The target is a phosphoesterase from Bacillota.

Target sequence: MKIGVISDTHGYIDGCLEKLKQIDNLNIIIHLGDYVKDAIKIENELGKKVIYVKGNCDFSENNVEEDKLIEIEGKKIFITHGHLYNVKSDMNRVFYRGKELDADMILFGHSHASMKIESENILILNPGSPTIPRGGSKKSIGIIEIVNGEIKSEIINID

Starting nanobody, numbered sequentially along the chain: QVQLQESGGGLVQAGGSLRLSCAASRSKFSKIFFNWYRQPPGMQRELVATIFPGDFTYYADSVKGRFTISRDRARNTVYLQMNSLKPEDTGVYYCNAFTYDLDTGTSSSYWGQGTQVTVSS

Structure prediction before any mutation:
Amino acid sequence: MKIGVISDTHGYIDGCLEKLKQIDNLNIIIHLGDYVKDAIKIENELGKKVIYVKGNCDFSENNVEEDKLIEIEGKKIFITHGHLYNVKSDMNRVFYRGKELDADMILFGHSHASMKIESENILILNPGSPTIPRGGSKKSIGIIEIVNGEIKSEIINID
Amino acid sequence: QVQLQESGGGLVQAGGSLRLSCAASRSKFSKIFFNWYRQPPGMQRELVATIFPGDFTYYADSVKGRFTISRDRARNTVYLQMNSLKPEDTGVYYCNAFTYDLDTGTSSSYWGQGTQVTVSS
């Protein structure tokens, strides 16, 4: 199972679309918000399922959840934009929310700064922004693979 | 309750090293989430490094490869080893402990008083 993870596209999807088309065997895409409309455009352009949550700039998307717990290949994935957990300041609250939900993965955005923590018990990943990176990060997306119960992840730079 | 005391700050030349210490008063030390933050002059406080329960770590991009967070369970102390220091690393460094009770959903955040780090060019 191969999962694309994107966030904070802010109305400009051409770069991430080009990169996503180059990924062999991409099964599903997760969009972490800002903007939900971008997630819908990506779904239409690629013909692949996009799971999405709303971000802090998606205030008009009243029918879209702020947080989701999803299950793929027996792994519990907590997804959130992260603005409700103060992720620009630290990971304290988003980490413990994931622990409350017994998540195997915590995916968040909002900071526009990519990060990845792989440990035996949890993956924590922010894909950054493919459009407007901050904090010294480059334009990026995330990739997650689940193979025989093992989780692998990568941050891919978009030049 | 967790009481935190930072030490090890000072004046250092660019390219130099410092080790900050954060002594904690709590006996269940290894289960606590610890952060180091810094506040540069005239700027907002920012996260520098994290040590999670289970001892995996996170670093801000600006310090990755130069700073190392660790803990010593025998001394109930968290360290920040800062190498290859730059003038932009100047600021007040704060140790922070965050606790969370999964049964009650109660969280608490504890702060030290801070220690000044000044890096001269």

All structures and binding effects described here come from prediction, and none has been measured.

The first mutant, F52Y, alters a CDR2 phenylalanine that rests against target M91, F95, I117 and I124. Predicted affinity decreases sharply, and the starting design remains the running best. The mutant cannot be placed reliably on the target. Tyrosine adds only a hydroxyl, but burying that polar group among hydrophobic side chains without a hydrogen-bond partner is probably costly.

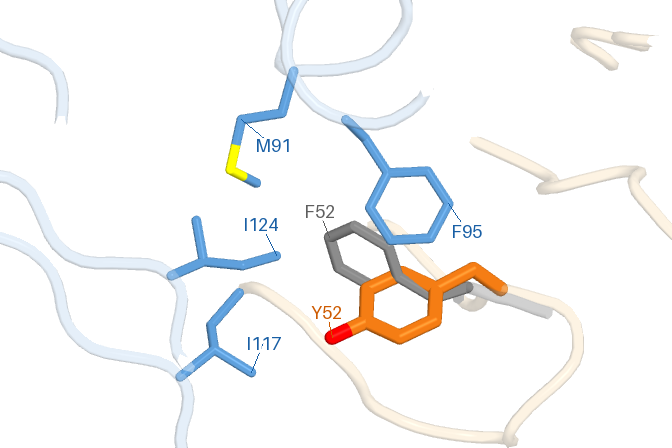
F52Y overlaid on the earlier design's pose near target M91, F95, I117 and I124, with the old side chain gray, the new one orange and target residues blue. Here and below, any dashes link polar atoms that lie close in one sampled model; the discussion ignores those that don't recur across predictions.

N35R+F52W changes the same phenylalanine along with CDR1's N35, which hydrogen-bonds to target N92. The calculation strongly disfavors the pair and finds no convincing binding mode. Both replacements are bulkier and could crowd the interface, though this mutant cannot separate their effects.

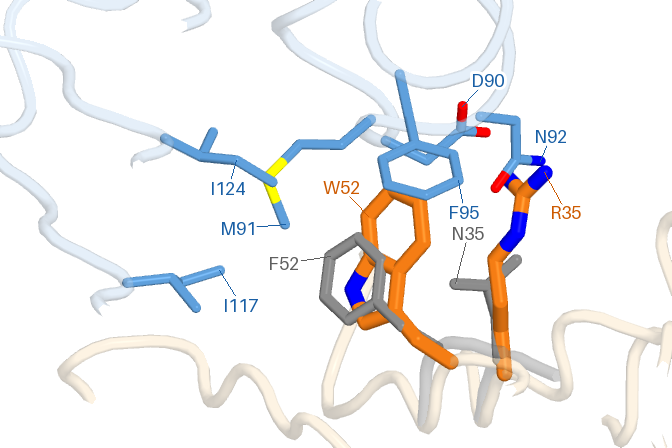
N35R+F52W overlaid on the earlier design's pose, with target D90, M91, N92, F95, I117 and I124.

In S30K+F98Y, the CDR1 serine has no lasting contact with the target, while the CDR3 phenylalanine lies against target N92 and Y96. Computed binding goes up substantially, making this the running best. K30 also makes no lasting contact, and Y98 keeps the same partners. A ring with a hydroxyl may suit these partly polar neighbors, but the contacts do not explain the gain, and neither mutation can be credited alone.

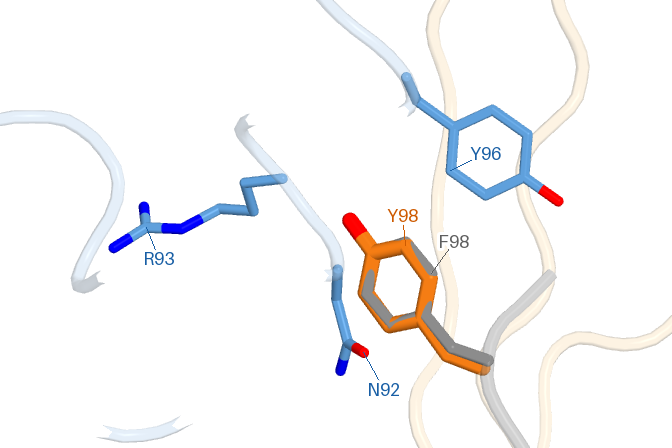
F98Y beside target N92, R93 and Y96.

F33Y adds a hydroxyl to a CDR1 ring that sits against N92, F95 and Y96 on a target helix. The modelled interface deteriorates badly. No dependable pose emerges, which suggests that this site lacks either room or a partner for the polar tip.

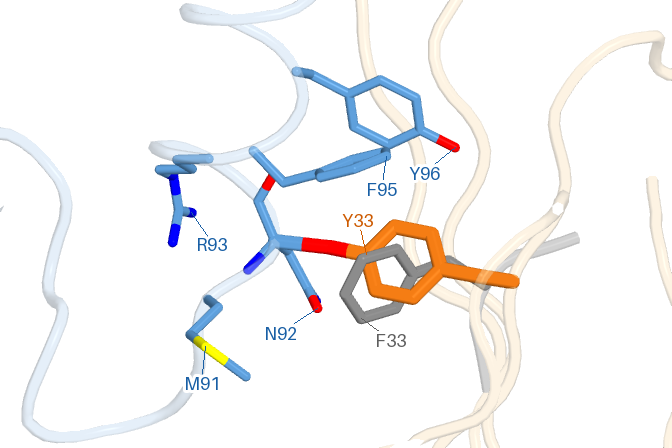
F33Y among target M91, N92, R93, F95 and Y96.

Y58F removes a hydroxyl, this time from a CDR2 residue covering target M91, M115 and I117. Predicted affinity decreases. F58 touches the same residues, so the contacts leave the loss unexplained. The hydroxyl may help by facing water while the ring covers the hydrophobic surface.

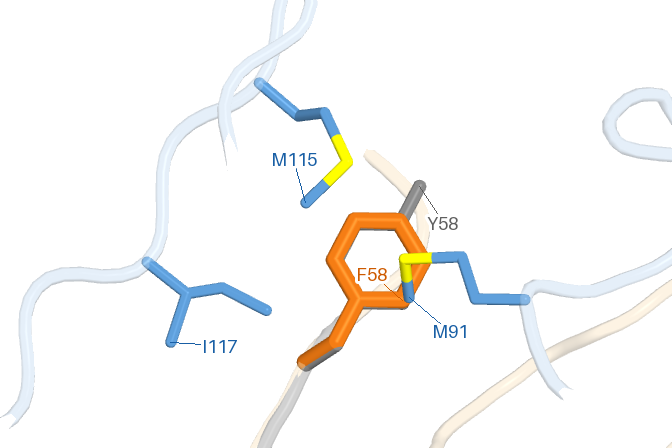
Y58F with target M91, M115 and I117.

K31I+Y98S replaces a CDR1 lysine that grazes target Y96 and the tyrosine lying against target N92 and Y96. Together they are predicted to diminish binding greatly. The complex has no trustworthy pose. Losing a large ring to little serine is a plausible cause, although I31 may contribute.

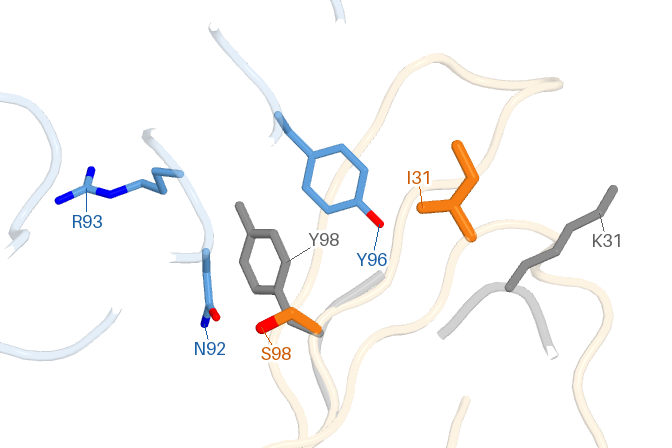
K31I+Y98S overlaid on the earlier design's pose near target N92, R93 and Y96.

Next comes L102I, at a CDR3 leucine that leans on target K99 and E100. Computed binding drops steeply. I102 only brushes those residues, and a new backbone hydrogen bond between binder K31 and target Y96 does not compensate. Isoleucine branches closer to the backbone than leucine, which may shorten its reach or shift the loop.

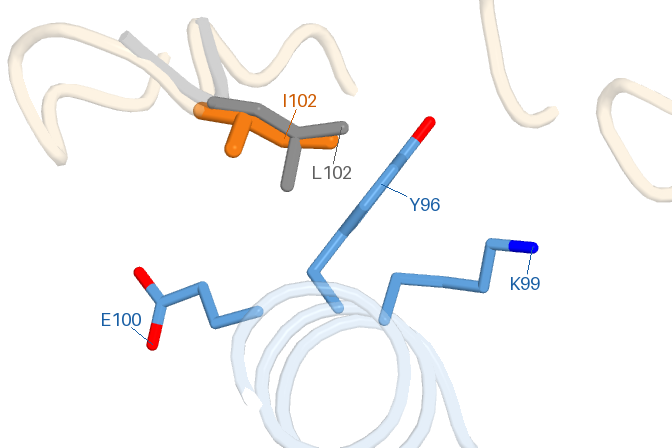
L102I near target Y96, K99 and E100.

K31R+G105A changes two residues on the fringe: K31 grazes target Y96, and G105 in CDR3 grazes target E100. The combination is heavily disfavored by the calculation. R31 gains packing and a backbone hydrogen bond with target Y96, and A105 stays marginal, but binder L102 loses its hold on target K99. CDR3 may have shifted, though the responsible mutation is unclear.

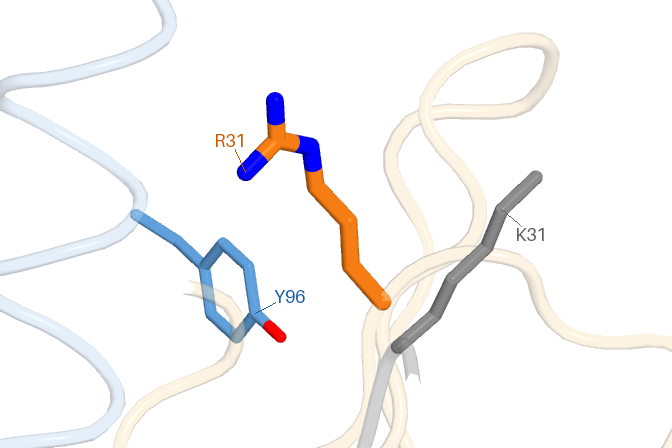
K31R next to target Y96.

K31D reverses the charge of that same lysine at the edge of target Y96. Predicted affinity increases, and the mutation joins S30K and F98Y in the running best. D31 touches target Y96 just as lightly, so direct contacts offer no explanation. Longer-range electrostatics might, since this part of the target carries the positively charged R93 and K99.

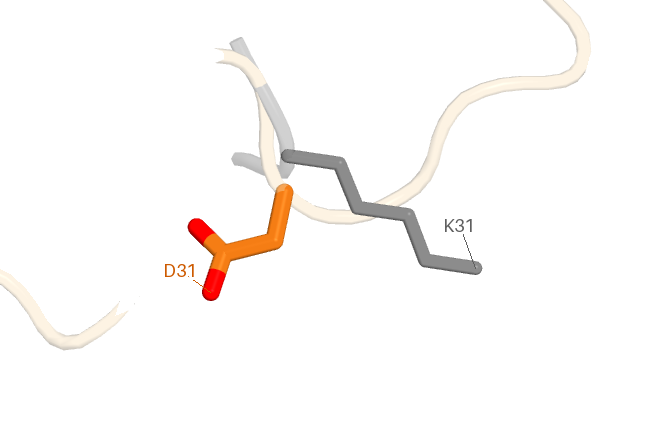
K31D, with no target residue close enough to be drawn.

N35Q lengthens the side chain that hydrogen-bonds to target N92 by one methylene. The modelled interface deteriorates markedly. Q35 still makes the bond, so its presence alone is not enough. The longer, more flexible side chain probably fits less comfortably in a space that suits asparagine.

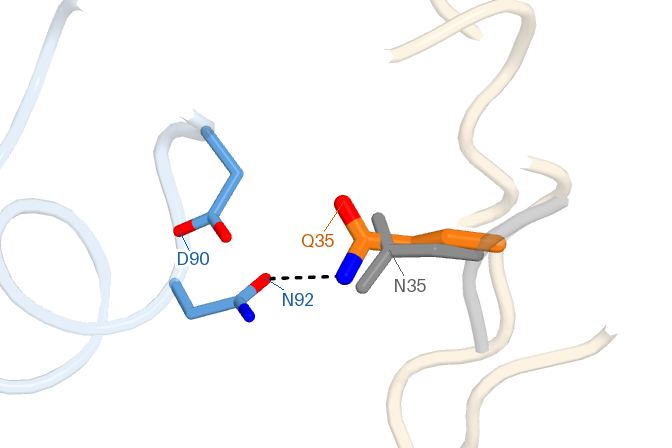
N35Q with target D90 and N92.

F52W now appears alone, enlarging the ring that meets target M91, F95, I117 and I124. Computed binding goes down a long way, and the pose is again uncertain. Tryptophan is therefore unfavorable even without N35R. Taken with F52Y, this suggests a snug hydrophobic site with little tolerance for extra bulk or polarity.

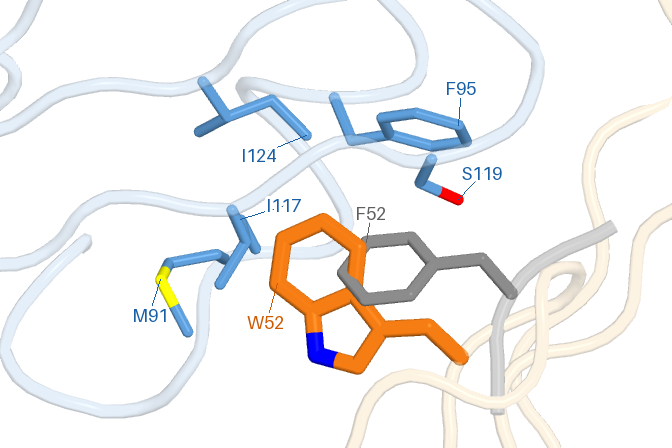
F52W among target M91, F95, I117, S119 and I124.

I32M+L102R pairs a CDR1 residue that has no stable target contact with the leucine that, in the running best, rests on target E100. This mutant is predicted to diminish binding. Neither new side chain engages the target steadily. Arginine might have been expected to pair with the glutamate, but no salt bridge appears. The lost leucine contact may matter, though I32M could share the blame.

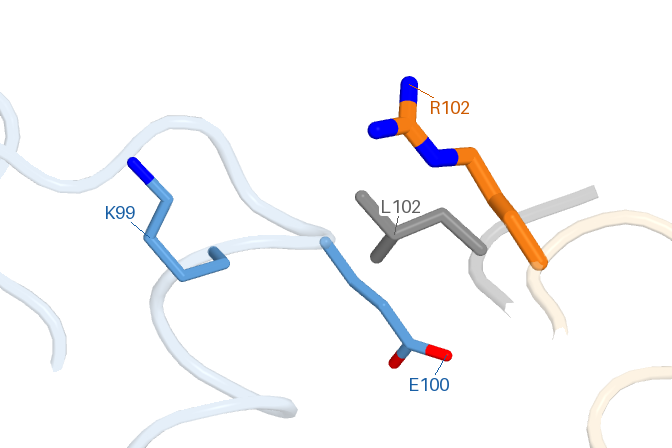
L102R near target K99 and E100.

F33M puts a flexible chain in place of the ring against target N92, F95 and Y96. The modelled interface improves, and M33 is carried into the running best. Its partners are unchanged. Methionine remains hydrophobic and can probably mold itself to the helix better than rigid phenylalanine or the larger, more polar tyrosine.

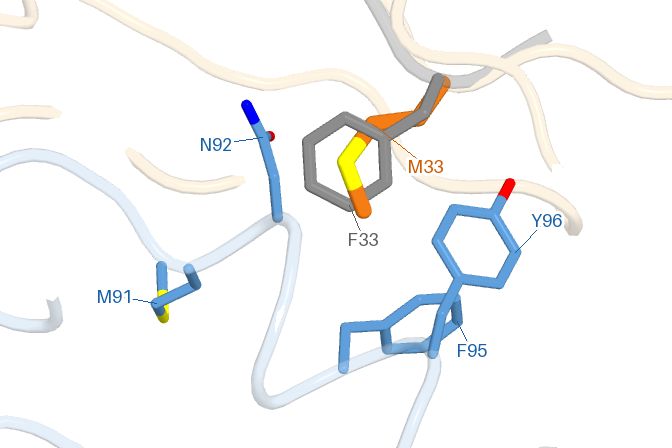
F33M with target M91, N92, F95 and Y96.

G105V adds a branched side chain at a glycine that now has no consistent target contact. Predicted affinity is essentially unchanged, so the running best keeps glycine. V105 only skims target E100, apparently too lightly to matter.

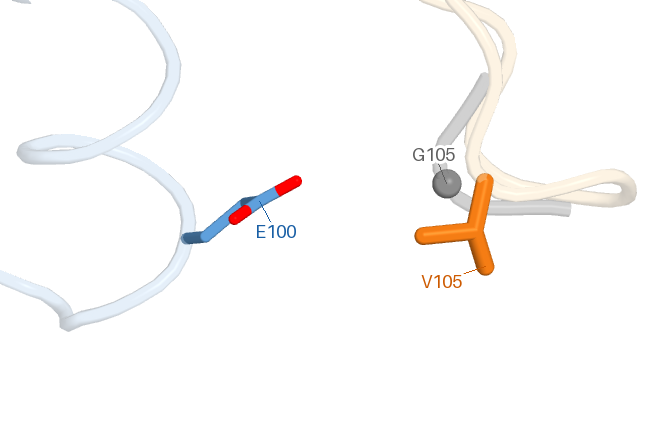
G105V near target E100.

Y98R swaps the ring lying against target N92 and Y96 for a long, positively charged side chain. Computed binding falls sharply. R98 retains both partners, and it and binder M33 each gain a backbone hydrogen bond to target Y96. However, R98 also comes close to target R93, and repulsion between them, on top of losing the ring, probably outweighs those bonds.

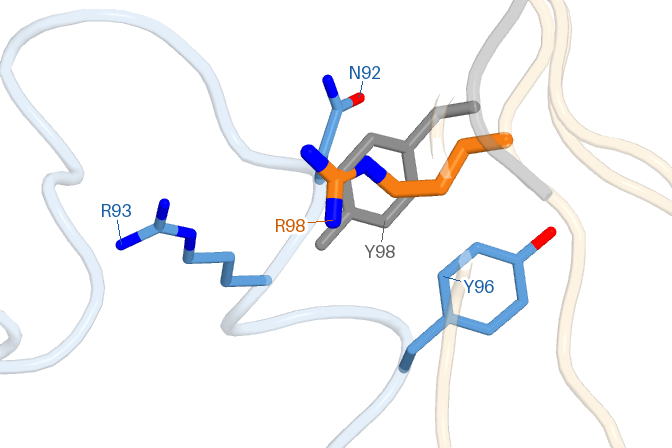
Y98R beside target N92, R93 and Y96.

Y98L places an uncharged, aliphatic residue at the same site on target N92 and Y96. The calculation strongly disfavors it. L98 still touches both, and binder D31 gains a backbone hydrogen bond to target Y96. With no repulsion to blame, the likely lesson is that this position needs a broad aromatic face, which serine and arginine also lack.

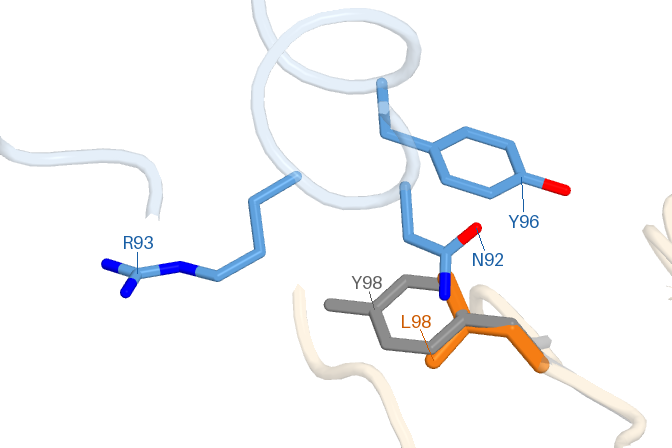
Y98L beside target N92, R93 and Y96.

P53W+G105H replaces a CDR2 proline resting on target F95 and the glycine that has no steady target contact. Predicted affinity decreases greatly. Yet W53 reaches target F95, Y96 and K99, H105 packs against and hydrogen-bonds to target E100, and binder Y37 gains packing with target D90. These added contacts do not account for the loss. Proline and glycine both have unusual backbone preferences, so replacing either could strain its loop.

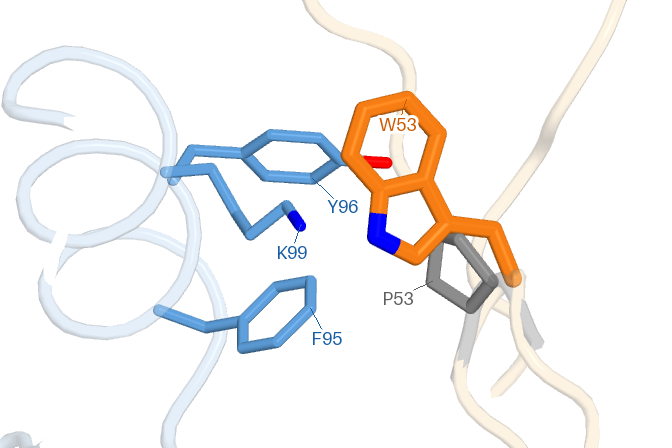
P53W with target F95, Y96 and K99.

The best design overall carries S30K+K31D+F33M+F98Y. Its predicted binding is far better than that of the starting nanobody, and its interface is modelled with confidence.

Final sequence: QVQLQESGGGLVQAGGSLRLSCAASRSKFKDIMFNWYRQPPGMQRELVATIFPGDFTYYADSVKGRFTISRDRARNTVYLQMNSLKPEDTGVYYCNAYTYDLDTGTSSSYWGQGTQVTVSS

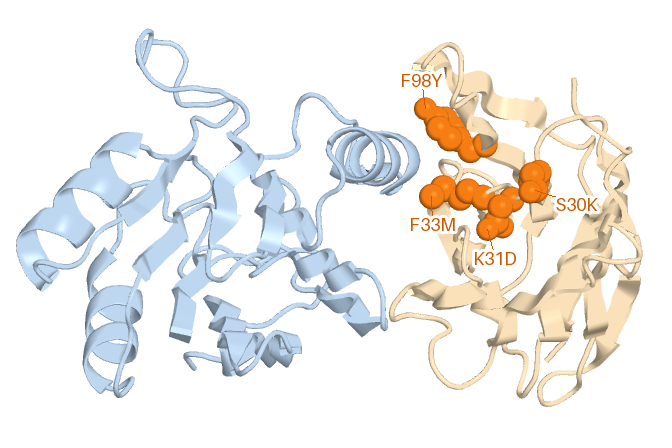
The final complex, with the target pale blue, the binder pale orange and side chains that differ from the start shown as orange spheres.

The predictions favor a binder that covers the hydrophobic surface formed by the target's helical M91 and F95 and its strand residues M115, I117, I122 and I124. CDR2 does this through F52, P53, F56 and Y58. Phenylalanine is preferred at binder position 52 and tyrosine at 58, while F56 was never varied. Against target N92, F95 and Y96, the calculation prefers flexible, hydrophobic methionine at binder position 33. Beside target N92 and Y96, it favors an aromatic ring at position 98, tyrosine in the best design.

Polar contacts complete the modelled interface. Binder N35 hydrogen-bonds to target N92 and does better than the longer glutamine. Framework Y37 hydrogen-bonds to target D90, with binder L47 packed against the same aspartate, and binder Y100 lies on target Y96 and hydrogen-bonds to target E100; these three binder positions were not tested. At the rim, the predictions favor aspartate over lysine at binder position 31 and retaining leucine at 102.

They argue against extra bulk or a hydroxyl on the rings at binder positions 33 and 52, against a nonaromatic residue at 98, and against positive charge close to target R93. Added contacts are no guarantee either: several mutants gain hydrogen bonds and still lose predicted affinity, so this target appears to reward side chains that fit its existing surface closely.